The target is a phage ssDNA-binding protein from Lauvirus lau218.

Target sequence: MKNNNKKIEAFLTPTGTAMWASIIEPNKKFNADGVYMIDIQFDLETIDVVKKMLEKQRDDFLEVCLEDGTIKGAKANKVVVADVLRETEDKDGNLTGGVYIKAKQYTKTWDGKPQKVTIVDASGRVLQNFKKLVGNGSQVRAKLYPKPYYMASTNTVGISLRINAVQIIDLIEFSSNGQGSDFEAVEGGFTDNNDNIMANFGNVADEVKEPAMVADANF

Starting nanobody, numbered sequentially like the target: QVQLVETGGGLVQAGGSLRLSCAASGNFSSLKIMGWFRQAPGKQRELVAAISSDGKANYADSVKGRFTISRDNTKGSVYLQMNSLKPEDTAVYYCAADDDDGSSDDYNYWGRGTQVTVSS

Structure prediction before any mutation:
Amino acid sequence: MKNNNKKIEAFLTPTGTAMWASIIEPNKKFNADGVYMIDIQFDLETIDVVKKMLEKQRDDFLEVCLEDGTIKGAKANKVVVADVLRETEDKDGNLTGGVYIKAKQYTKTWDGKPQKVTIVDASGRVLQNFKKLVGNGSQVRAKLYPKPYYMASTNTVGISLRINAVQIIDLIEFSSNGQGSDFEAVEGGFTDNNDNIMANFGNVADEVKEPAMVADANF
Amino acid sequence: QVQLVETGGGLVQAGGSLRLSCAASGNFSSLKIMGWFRQAPGKQRELVAAISSDGKANYADSVKGRFTISRDNTKGSVYLQMNSLKPEDTAVYYCAADDDDGSSDDYNYWGRGTQVTVSS
Repeated sequence: MKNNNKKIEAFLTPTGTAMWASIIEPNKKFNADGVYMIDIQFDLETIDVVKKMLEKQRDDFLEVCLEDGTIKGAKANKVVVADVLRETEDKDGNLTGGVYIKAKQYTKTWDGKPQKVTIVDASGRVLQNFKKLVGNGSQVRAKLYPKPYYMASTNTVGISLRINAVQIIDLIEFSSNGQGSDFEAVEGGFTDNNDNIMANFGNVADEVKEPAMVADANF
Repeated sequence: QVQLVETGGGLVQAGGSLRLSCAASGNFSSLKIMGWFRQAPGKQRELVAAISSDGKANYADSVKGRFTISRDNTKGSVYLQMNSLKPEDTAVYYCAADDDDGSSDDYNYWGRGTQVTVSS
């Protein structure tokens, strides 16, 4: 069995700013099984070492594809090389000067076994029952697996990032103001005779709309 | 290393059948996993079926009992027999292959895709 020259090693990011994280509960907007997702923002100087490492892995994979004929003919001169970092944008699509990476993890392995993102606290301890949602602005480090790819439909070589674990350095907890009642009491109205302490969880689902960045196709 | 070419897509009425084929060329002897993914408009790509080089197969719940994946390691080919097709099976179907059977659905090589349209 010879896997050693194909094995992808994980890496740790520097500390960055989490955006649009669905690492506790999977994002089900586009897939019924859901996908764990996170964007992590950095200053370019902070992420430069990772950028160069990912570019090298992507470029080495491109060279293999060219040498072994995976990409041939006229397509070899027209390969699209996907950037390893993304540039942050405002609502109008204007660049704001920051960069980010996008990473995801599927809720099942190739053979159907469930999987989750491992959550680690600032001391390095794995949190077994962590339920708090990670809000925008949280400071995190991520353990990621890079995976180079070639997509024939777009003649593109790139690199994708799979989430193994996220260390939470500083948590901004996501909470919905709609989980409490927004309605005034109406005297004499209907009440449910329910003294369950779980009663009065917000009945109005607070639908959090995904930003356009999260809705981007990931290929 | 590996070029993937899908064939067999097309238009079919609900209840009908199609057989997708994917031929790998190049150095396909190292491929650990081959599989089929699909993407419908407005949705993310999802796994349909995957098969290891030793013949172990896995299927999405939505296709179990209707679809069968098979693999010919000597030809570097993977096939998807799709029976009892439903309109919700309409999608672009991609052949994909990976040289490492890690715990991820991220594959190294992706084909061009073939359209499957199931009319009601």

Every structure and binding effect described here comes from computer prediction rather than measurement.

Q: The binder's K32, in CDR1, has no steady contact with the target. Is the interaction likely to be reinforced by K to Q at position 32?

A: No, likely undermined. Q32 finds no steady partner either, so the contacts do not explain the loss. The starting sequence remains the working design.

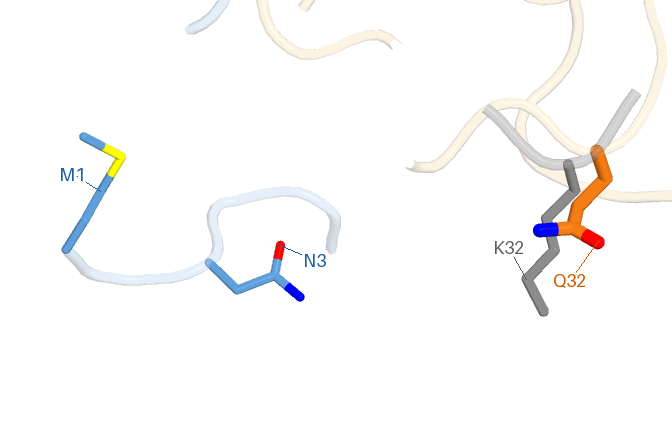
K to Q at position 32 near target M1 and N3, with the old side chain gray, the new one orange and target residues blue. Dashes in these pictures mark polar contacts in a single prediction; only those that persist from model to model count as bonds in the text.

Q: In CDR3, N108 rests against target F61, hydrogen-bonds to the backbone of P148 and pairs backbone to backbone with Y150. Does N to S at position 108 undermine what the working design already does well?

A: No, it is predicted to keep pace. Serine preserves all three contacts, suggesting that another small hydrogen-bond donor can do this job. The backbone of binder D101 also gains a bond to target W110. The mutation is not carried forward.

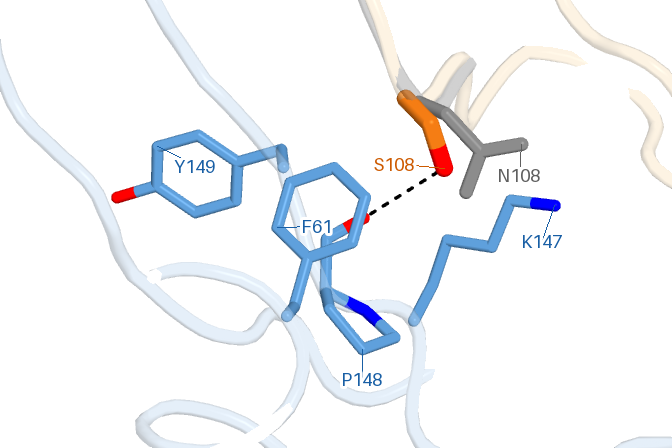
N to S at position 108, with target F61, K147, P148 and Y149.

Q: I33 in CDR1 lies against target W110. In CDR3, D100 grazes target K7 and K147, and D105 rests on target Y106. What is your verdict on I to V at position 33, D to E at position 100 and D to G at position 105: a help, a hindrance, or neither?

A: A predicted help, and this becomes the working design. V33 still meets target W110, E100 hydrogen-bonds to the backbone of target I8, and G105 only skims target Y106 and F219. Binder G102 gains a backbone pairing with target W110. Extra reach and flexibility may let the loop settle better, but no single mutation can take the credit.

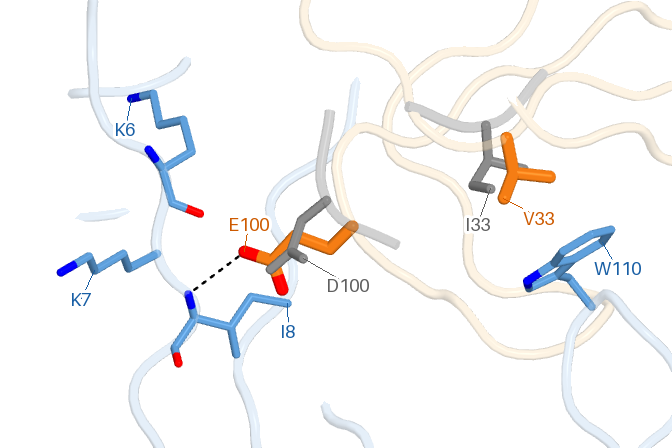
D to E at position 100 and I to V at position 33, with target K6, K7, I8 and W110.

Q: Binder N108 still bonds to the backbones of target P148 and Y150. How, does N to D at position 108 change binding?

A: It sharply erodes predicted binding and is dropped. No reliable bound arrangement emerges. Unlike asparagine and serine, aspartate has no side-chain hydrogen to donate, which probably makes it a poor partner for the backbone carbonyl of P148.

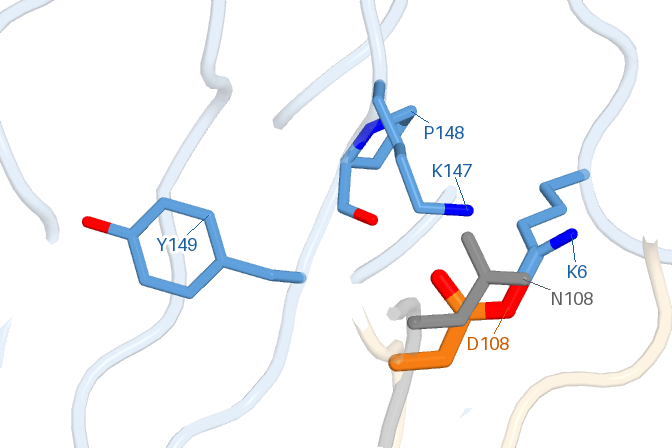
N to D at position 108, with target K6, K147, P148 and Y149.

Q: In CDR3, S103 hydrogen-bonds to target Q105 and Q115 and lies against target Y106, which binder G105 skims. Binder D106 meets target K147 through packing and a backbone hydrogen bond, and forms a salt bridge with target R162. Is the interaction likely to be reinforced by S to G at position 103, G to D at position 105 and D to F at position 106?

A: No, likely undermined, so none is kept. G103 makes only glancing contacts, D105 rests on target Y106, and F106 lies among target K104, Y106, K147, S160, L161 and R162. Binder G102 loses its backbone pairing. The added packing seems not to repay the lost polar bonds, though the mutations' effects cannot be separated.

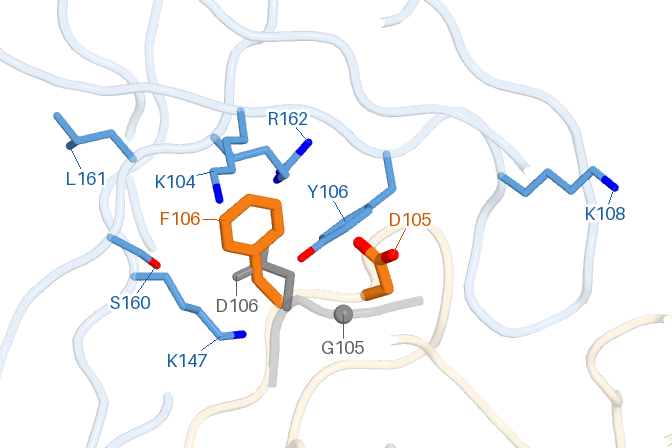
D to F at position 106 and G to D at position 105, with target residues including Y106, K147 and R162.

Q: Does I in place of N at position 108, where the binder bonds to the backbones of target P148 and Y150, undermine what the working design does well?

A: Yes, it is predicted to undermine it severely, and N108 stays. The binder cannot be placed with confidence. Isoleucine offers no side-chain hydrogen bond, and its branched shape may crowd the target strand.

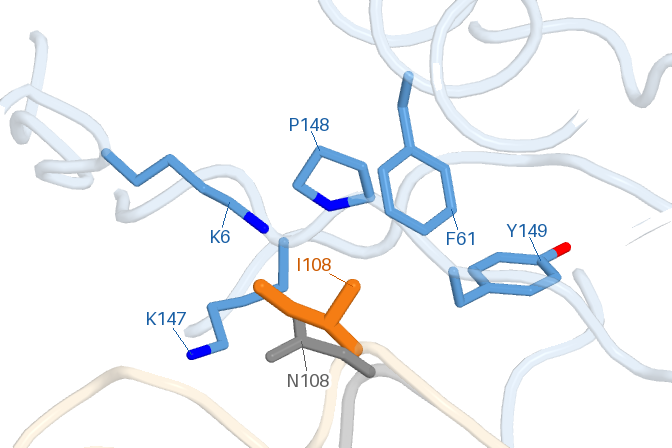
N to I at position 108, with target K6, F61, K147, P148 and Y149.

Q: S52 in CDR2 sits against target W110. Is S to I at position 52 a help, a hindrance, or neither?

A: A major predicted hindrance, so serine stays. There is no trustworthy model of the complex to read contacts from, but a bulky side chain may not fit beside the tryptophan ring.

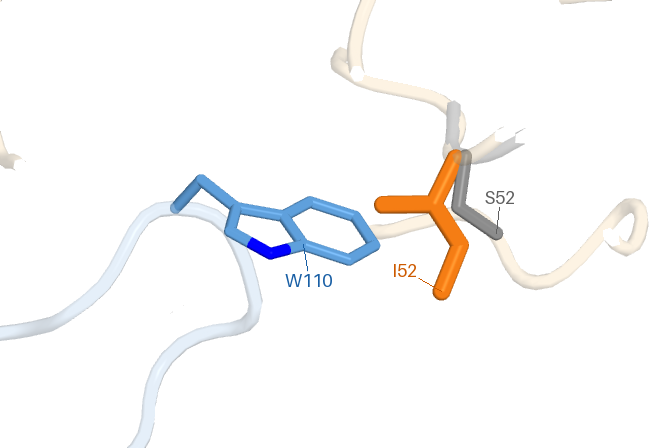
S to I at position 52 beside target W110, with the variant laid onto the earlier design's pose.

Q: Binder D106 holds target K147 and pairs its charge with target R162. Explain briefly how D to E at position 106 changes binding.

A: It greatly erodes predicted binding and is discarded. The bound position becomes uncertain. Glutamate keeps the charge but is one carbon longer, which suggests that the acid's exact placement matters.

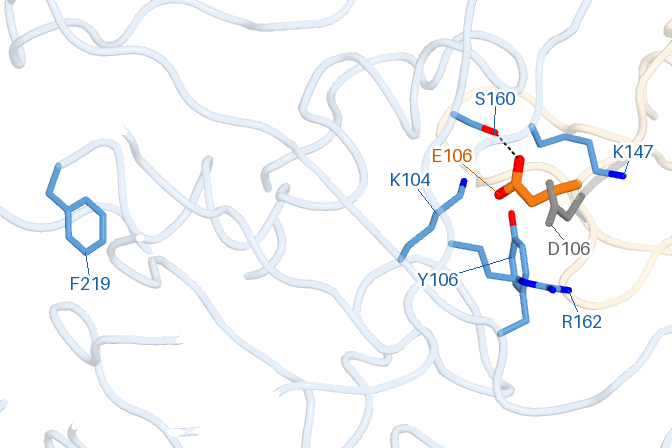
D to E at position 106, with target residues including Y106, K147 and R162.

Q: With the same aspartate still engaging target K147 and R162, is the interaction likely to be reinforced by D to W at position 106?

A: No, likely undermined by a wide margin, and D106 stays. Tryptophan touches the same broad patch as phenylalanine, but the salt bridge and the bond to K147 disappear, as does the backbone pairing of binder G102. This positively charged patch appears to prefer a short acid to a large ring.

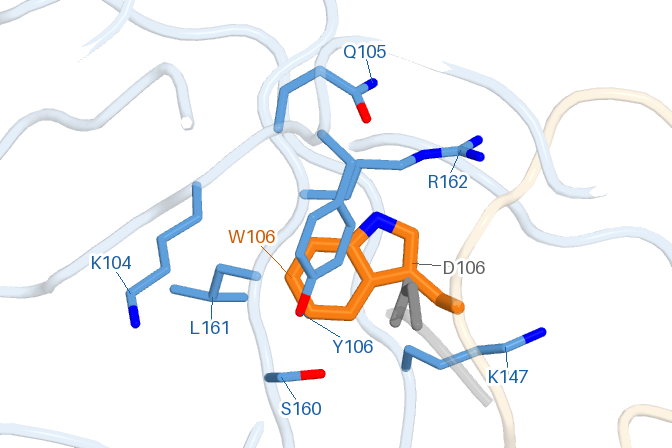
D to W at position 106, with target residues including K104, Y106, K147 and R162.

Q: D99 in CDR3 has no steady partner on the target. Does D to T at position 99 undermine what the working design does well?

A: No, it is predicted to build on it substantially, and T99 joins the working design. Threonine only brushes target N4 and N5. Binder Q1 and Q3 gain contacts with target G69 and T70 respectively, while binder G102 loses its pairing with target W110. Threonine's own contacts do not explain so large a gain. Removing a charge or reshaping the loop may contribute.

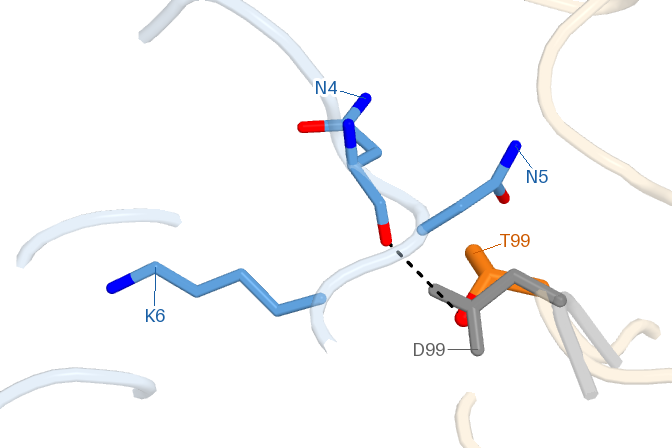
D to T at position 99, with target N4, N5 and K6.

Q: Binder G102 and G105 now graze target W110 and Y106 respectively, and binder N108 bonds to target P148 and Y150. What is your verdict on G to M at position 102, G to Y at position 105 and N to G at position 108: help, hindrance, or neither?

A: A large predicted hindrance, and the set is dropped. M102 hardly reaches target W110, while Y105 lies against target Y106, K108 and T109. G108 keeps the Y150 pairing but loses the P148 bond, and binder D106 loses its bond to target K147. Those missing bonds may outweigh the new packing, although the step isolates no single cause.

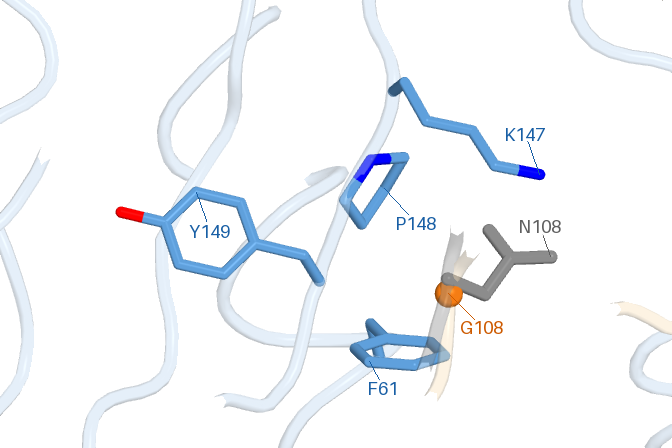
N to G at position 108, with target F61, K147, P148 and Y149.

Q: N58 in CDR2 hydrogen-bonds to the backbone of target W110 and touches target D111. Binder G102 grazes that tryptophan, and binder S103 now pairs with its backbone. How do N to K at position 58, G to F at position 102 and S to R at position 103 change binding?

A: They erode predicted binding and are not kept. K58 rests on target W110 without the hydrogen bond, F102 has no steady partner, and R103 only brushes the tryptophan. Binder K56 loses its salt bridge to target D111, and binder D101 its bond to target W110. Together the mutations seem to loosen the polar network here.

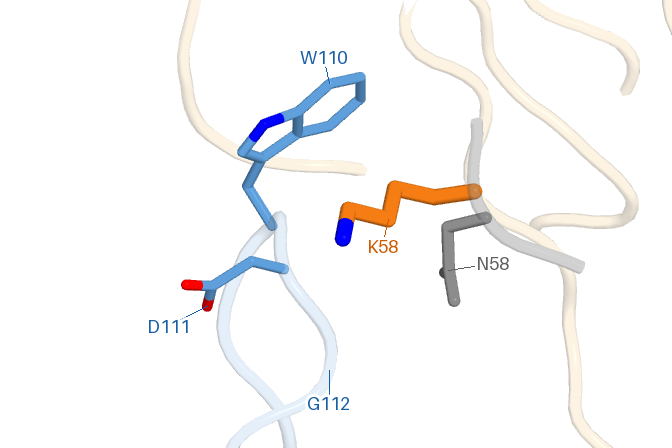
N to K at position 58, with target W110, D111 and G112.

Q: In CDR3, the backbone of D101 bonds to target W110, G105 skims target Y106, and Y109 lies against target F61 and T70. Is the interaction likely to be reinforced by D to G at position 101, G to N at position 105 and Y to A at position 109?

A: No, likely undermined severely, so the working design stands. G101 and A109 make only faint contact, with target W110 and Y150 respectively. N105 settles on target Y106 as binder S104 leaves it. Losing the aromatic ring against F61 and T70 is a plausible cause, but that change is not tested alone.

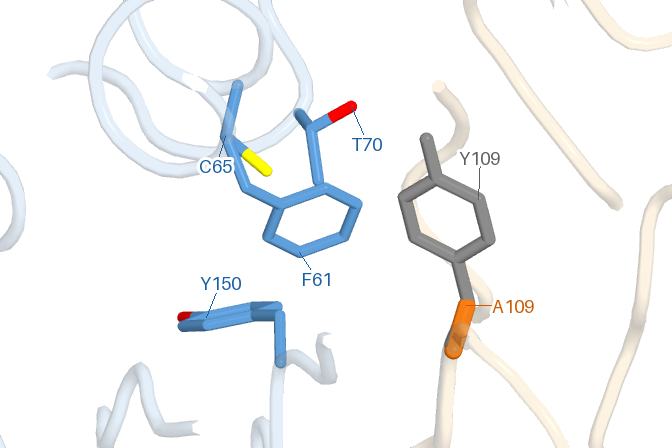
Y to A at position 109, with target F61, C65, T70 and Y150.

Q: Binder S52 rests against target W110. Does S to A at position 52 undermine what the working design does well?

A: Yes, it is predicted to undermine it, and S52 stays. Alanine still touches the tryptophan, so the contacts do not show why. Taken with the larger loss for isoleucine, this suggests that both small size and the hydroxyl matter.

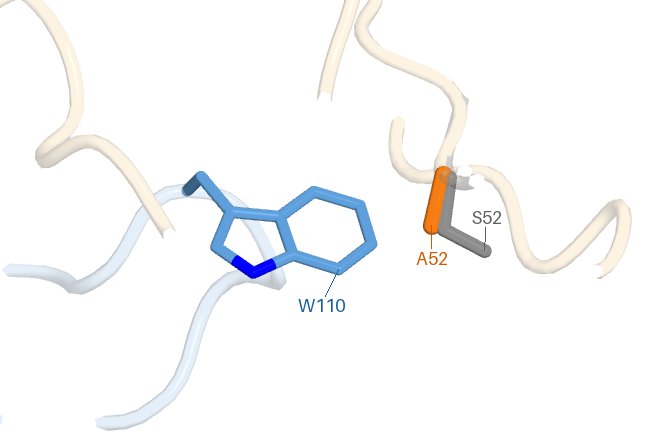
S to A at position 52, with target W110.

Q: Binder K32 has no steady contact, S103 pairs with the backbone of target W110, and G105 skims target Y106. Are K to N at position 32, S to F at position 103 and G to L at position 105 a help, a hindrance, or neither?

A: A major hindrance in the prediction, and none is kept. N32 remains unengaged, F103 loses the backbone pairing and just grazes target R162, and L105 lies against target Y106 and W110. Binder S104 loses contact with target Y106. Two bulky side chains may distort this stretch of small residues, though each mutation's share is unknown.

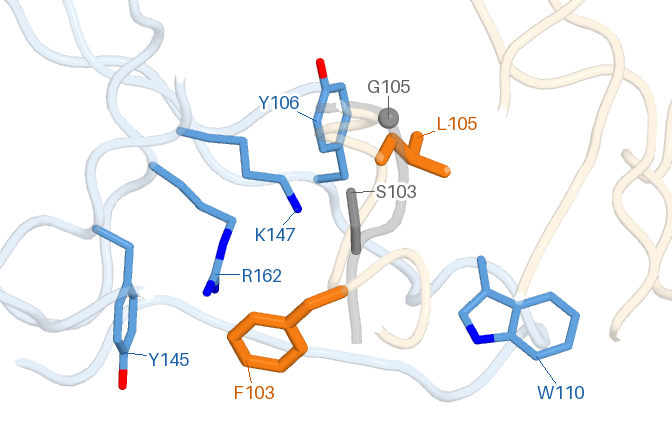
S to F at position 103 and G to L at position 105, with target Y106, W110, Y145, K147 and R162.

Q: S104 in CDR3 touches target Y106 and T109 and hydrogen-bonds to the backbone of target K108. Explain briefly how S to P at position 104 changes binding.

A: It erodes predicted binding and is set aside. Proline contacts target Y106, K108, T109 and W110 but cannot donate a hydrogen bond. That loss, or a stiffer backbone, probably outweighs the wider contact.

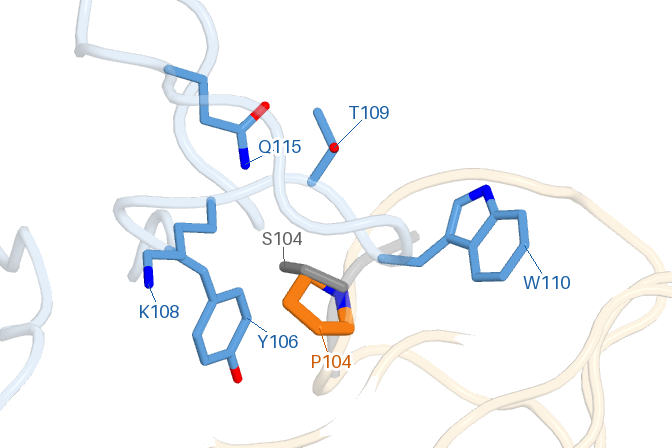
S to P at position 104, with target Y106, K108, T109, W110 and Q115.

Q: Binder D101 bonds to target W110 through its backbone. Is the interaction likely to be reinforced by D to Y at position 101?

A: Yes, likely reinforced, and Y101 enters the working design. Tyrosine lies against target W110, and binder G102 regains its backbone pairing there. Binder E100 gains contact with target K147 and binder S103 bonds to target Q105, although binder S104 leaves target Y106. An aromatic ring probably suits the tryptophan's flat surface better than an acid does.

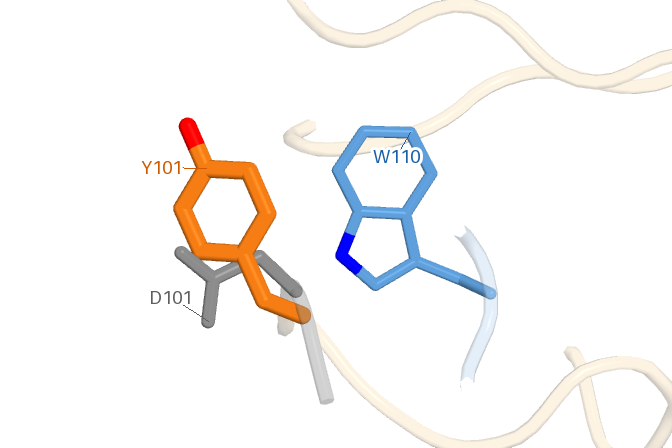
D to Y at position 101, with target W110.

Q: Binder E100 now hydrogen-bonds to target Y145 and forms salt bridges with target K147 and R162. Binder G102 pairs with target W110, and binder Y109 rests on target F61 and T70. Do E to Y at position 100, G to A at position 102 and Y to F at position 109 undermine what the working design does well?

A: Yes, they are predicted to undermine it greatly and are dropped. A102 and F109 preserve the old contacts, but Y100 lies against target K7 instead of its former partners. Binder Q1 and Q3 also lose contacts around target G69 and T70. The missing salt bridges are a likely contributor, though the other mutations cannot be cleared.

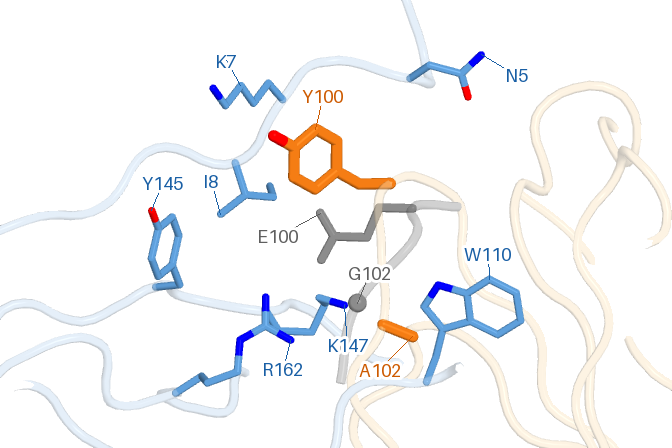
E to Y at position 100 and G to A at position 102, with target residues including K7, W110, Y145, K147 and R162.

The best design overall carries I to V at position 33, D to T at position 99, D to E at position 100, D to Y at position 101 and D to G at position 105. It is predicted to bind far better than the start, with a confidently modelled interface.

Final sequence: QVQLVETGGGLVQAGGSLRLSCAASGNFSSLKVMGWFRQAPGKQRELVAAISSDGKANYADSVKGRFTISRDNTKGSVYLQMNSLKPEDTAVYYCAADTEYGSSGDYNYWGRGTQVTVSS

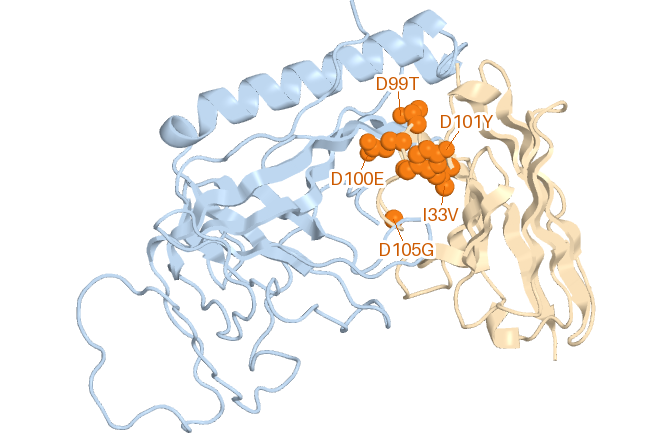
The whole final complex, with the target pale blue, the binder pale orange and side chains that differ from the start as orange spheres.

The predictions favor a binder that surrounds target W110 with an aromatic ring at 101, valine at 33, a small hydroxyl at 52 and hydrogen bonds from N58 and the G102 backbone. Facing target K147 and R162, they favor acids: D98, E100 and specifically the short aspartate at 106. Position 99, by contrast, does better with neutral threonine.

Along the target strand from P148 to Y150, they favor a small hydrogen-bond donor at 108, either asparagine or serine. The binder's own framework W110 extends the backbone pairing, and its Y109 covers target F61 and T70. Binder positions 102 to 105 fare best as glycine and serine. The changes to avoid are bulk at 52 or 106, proline at 104, and trading hydrogen bonds or salt bridges for extra hydrophobic contact.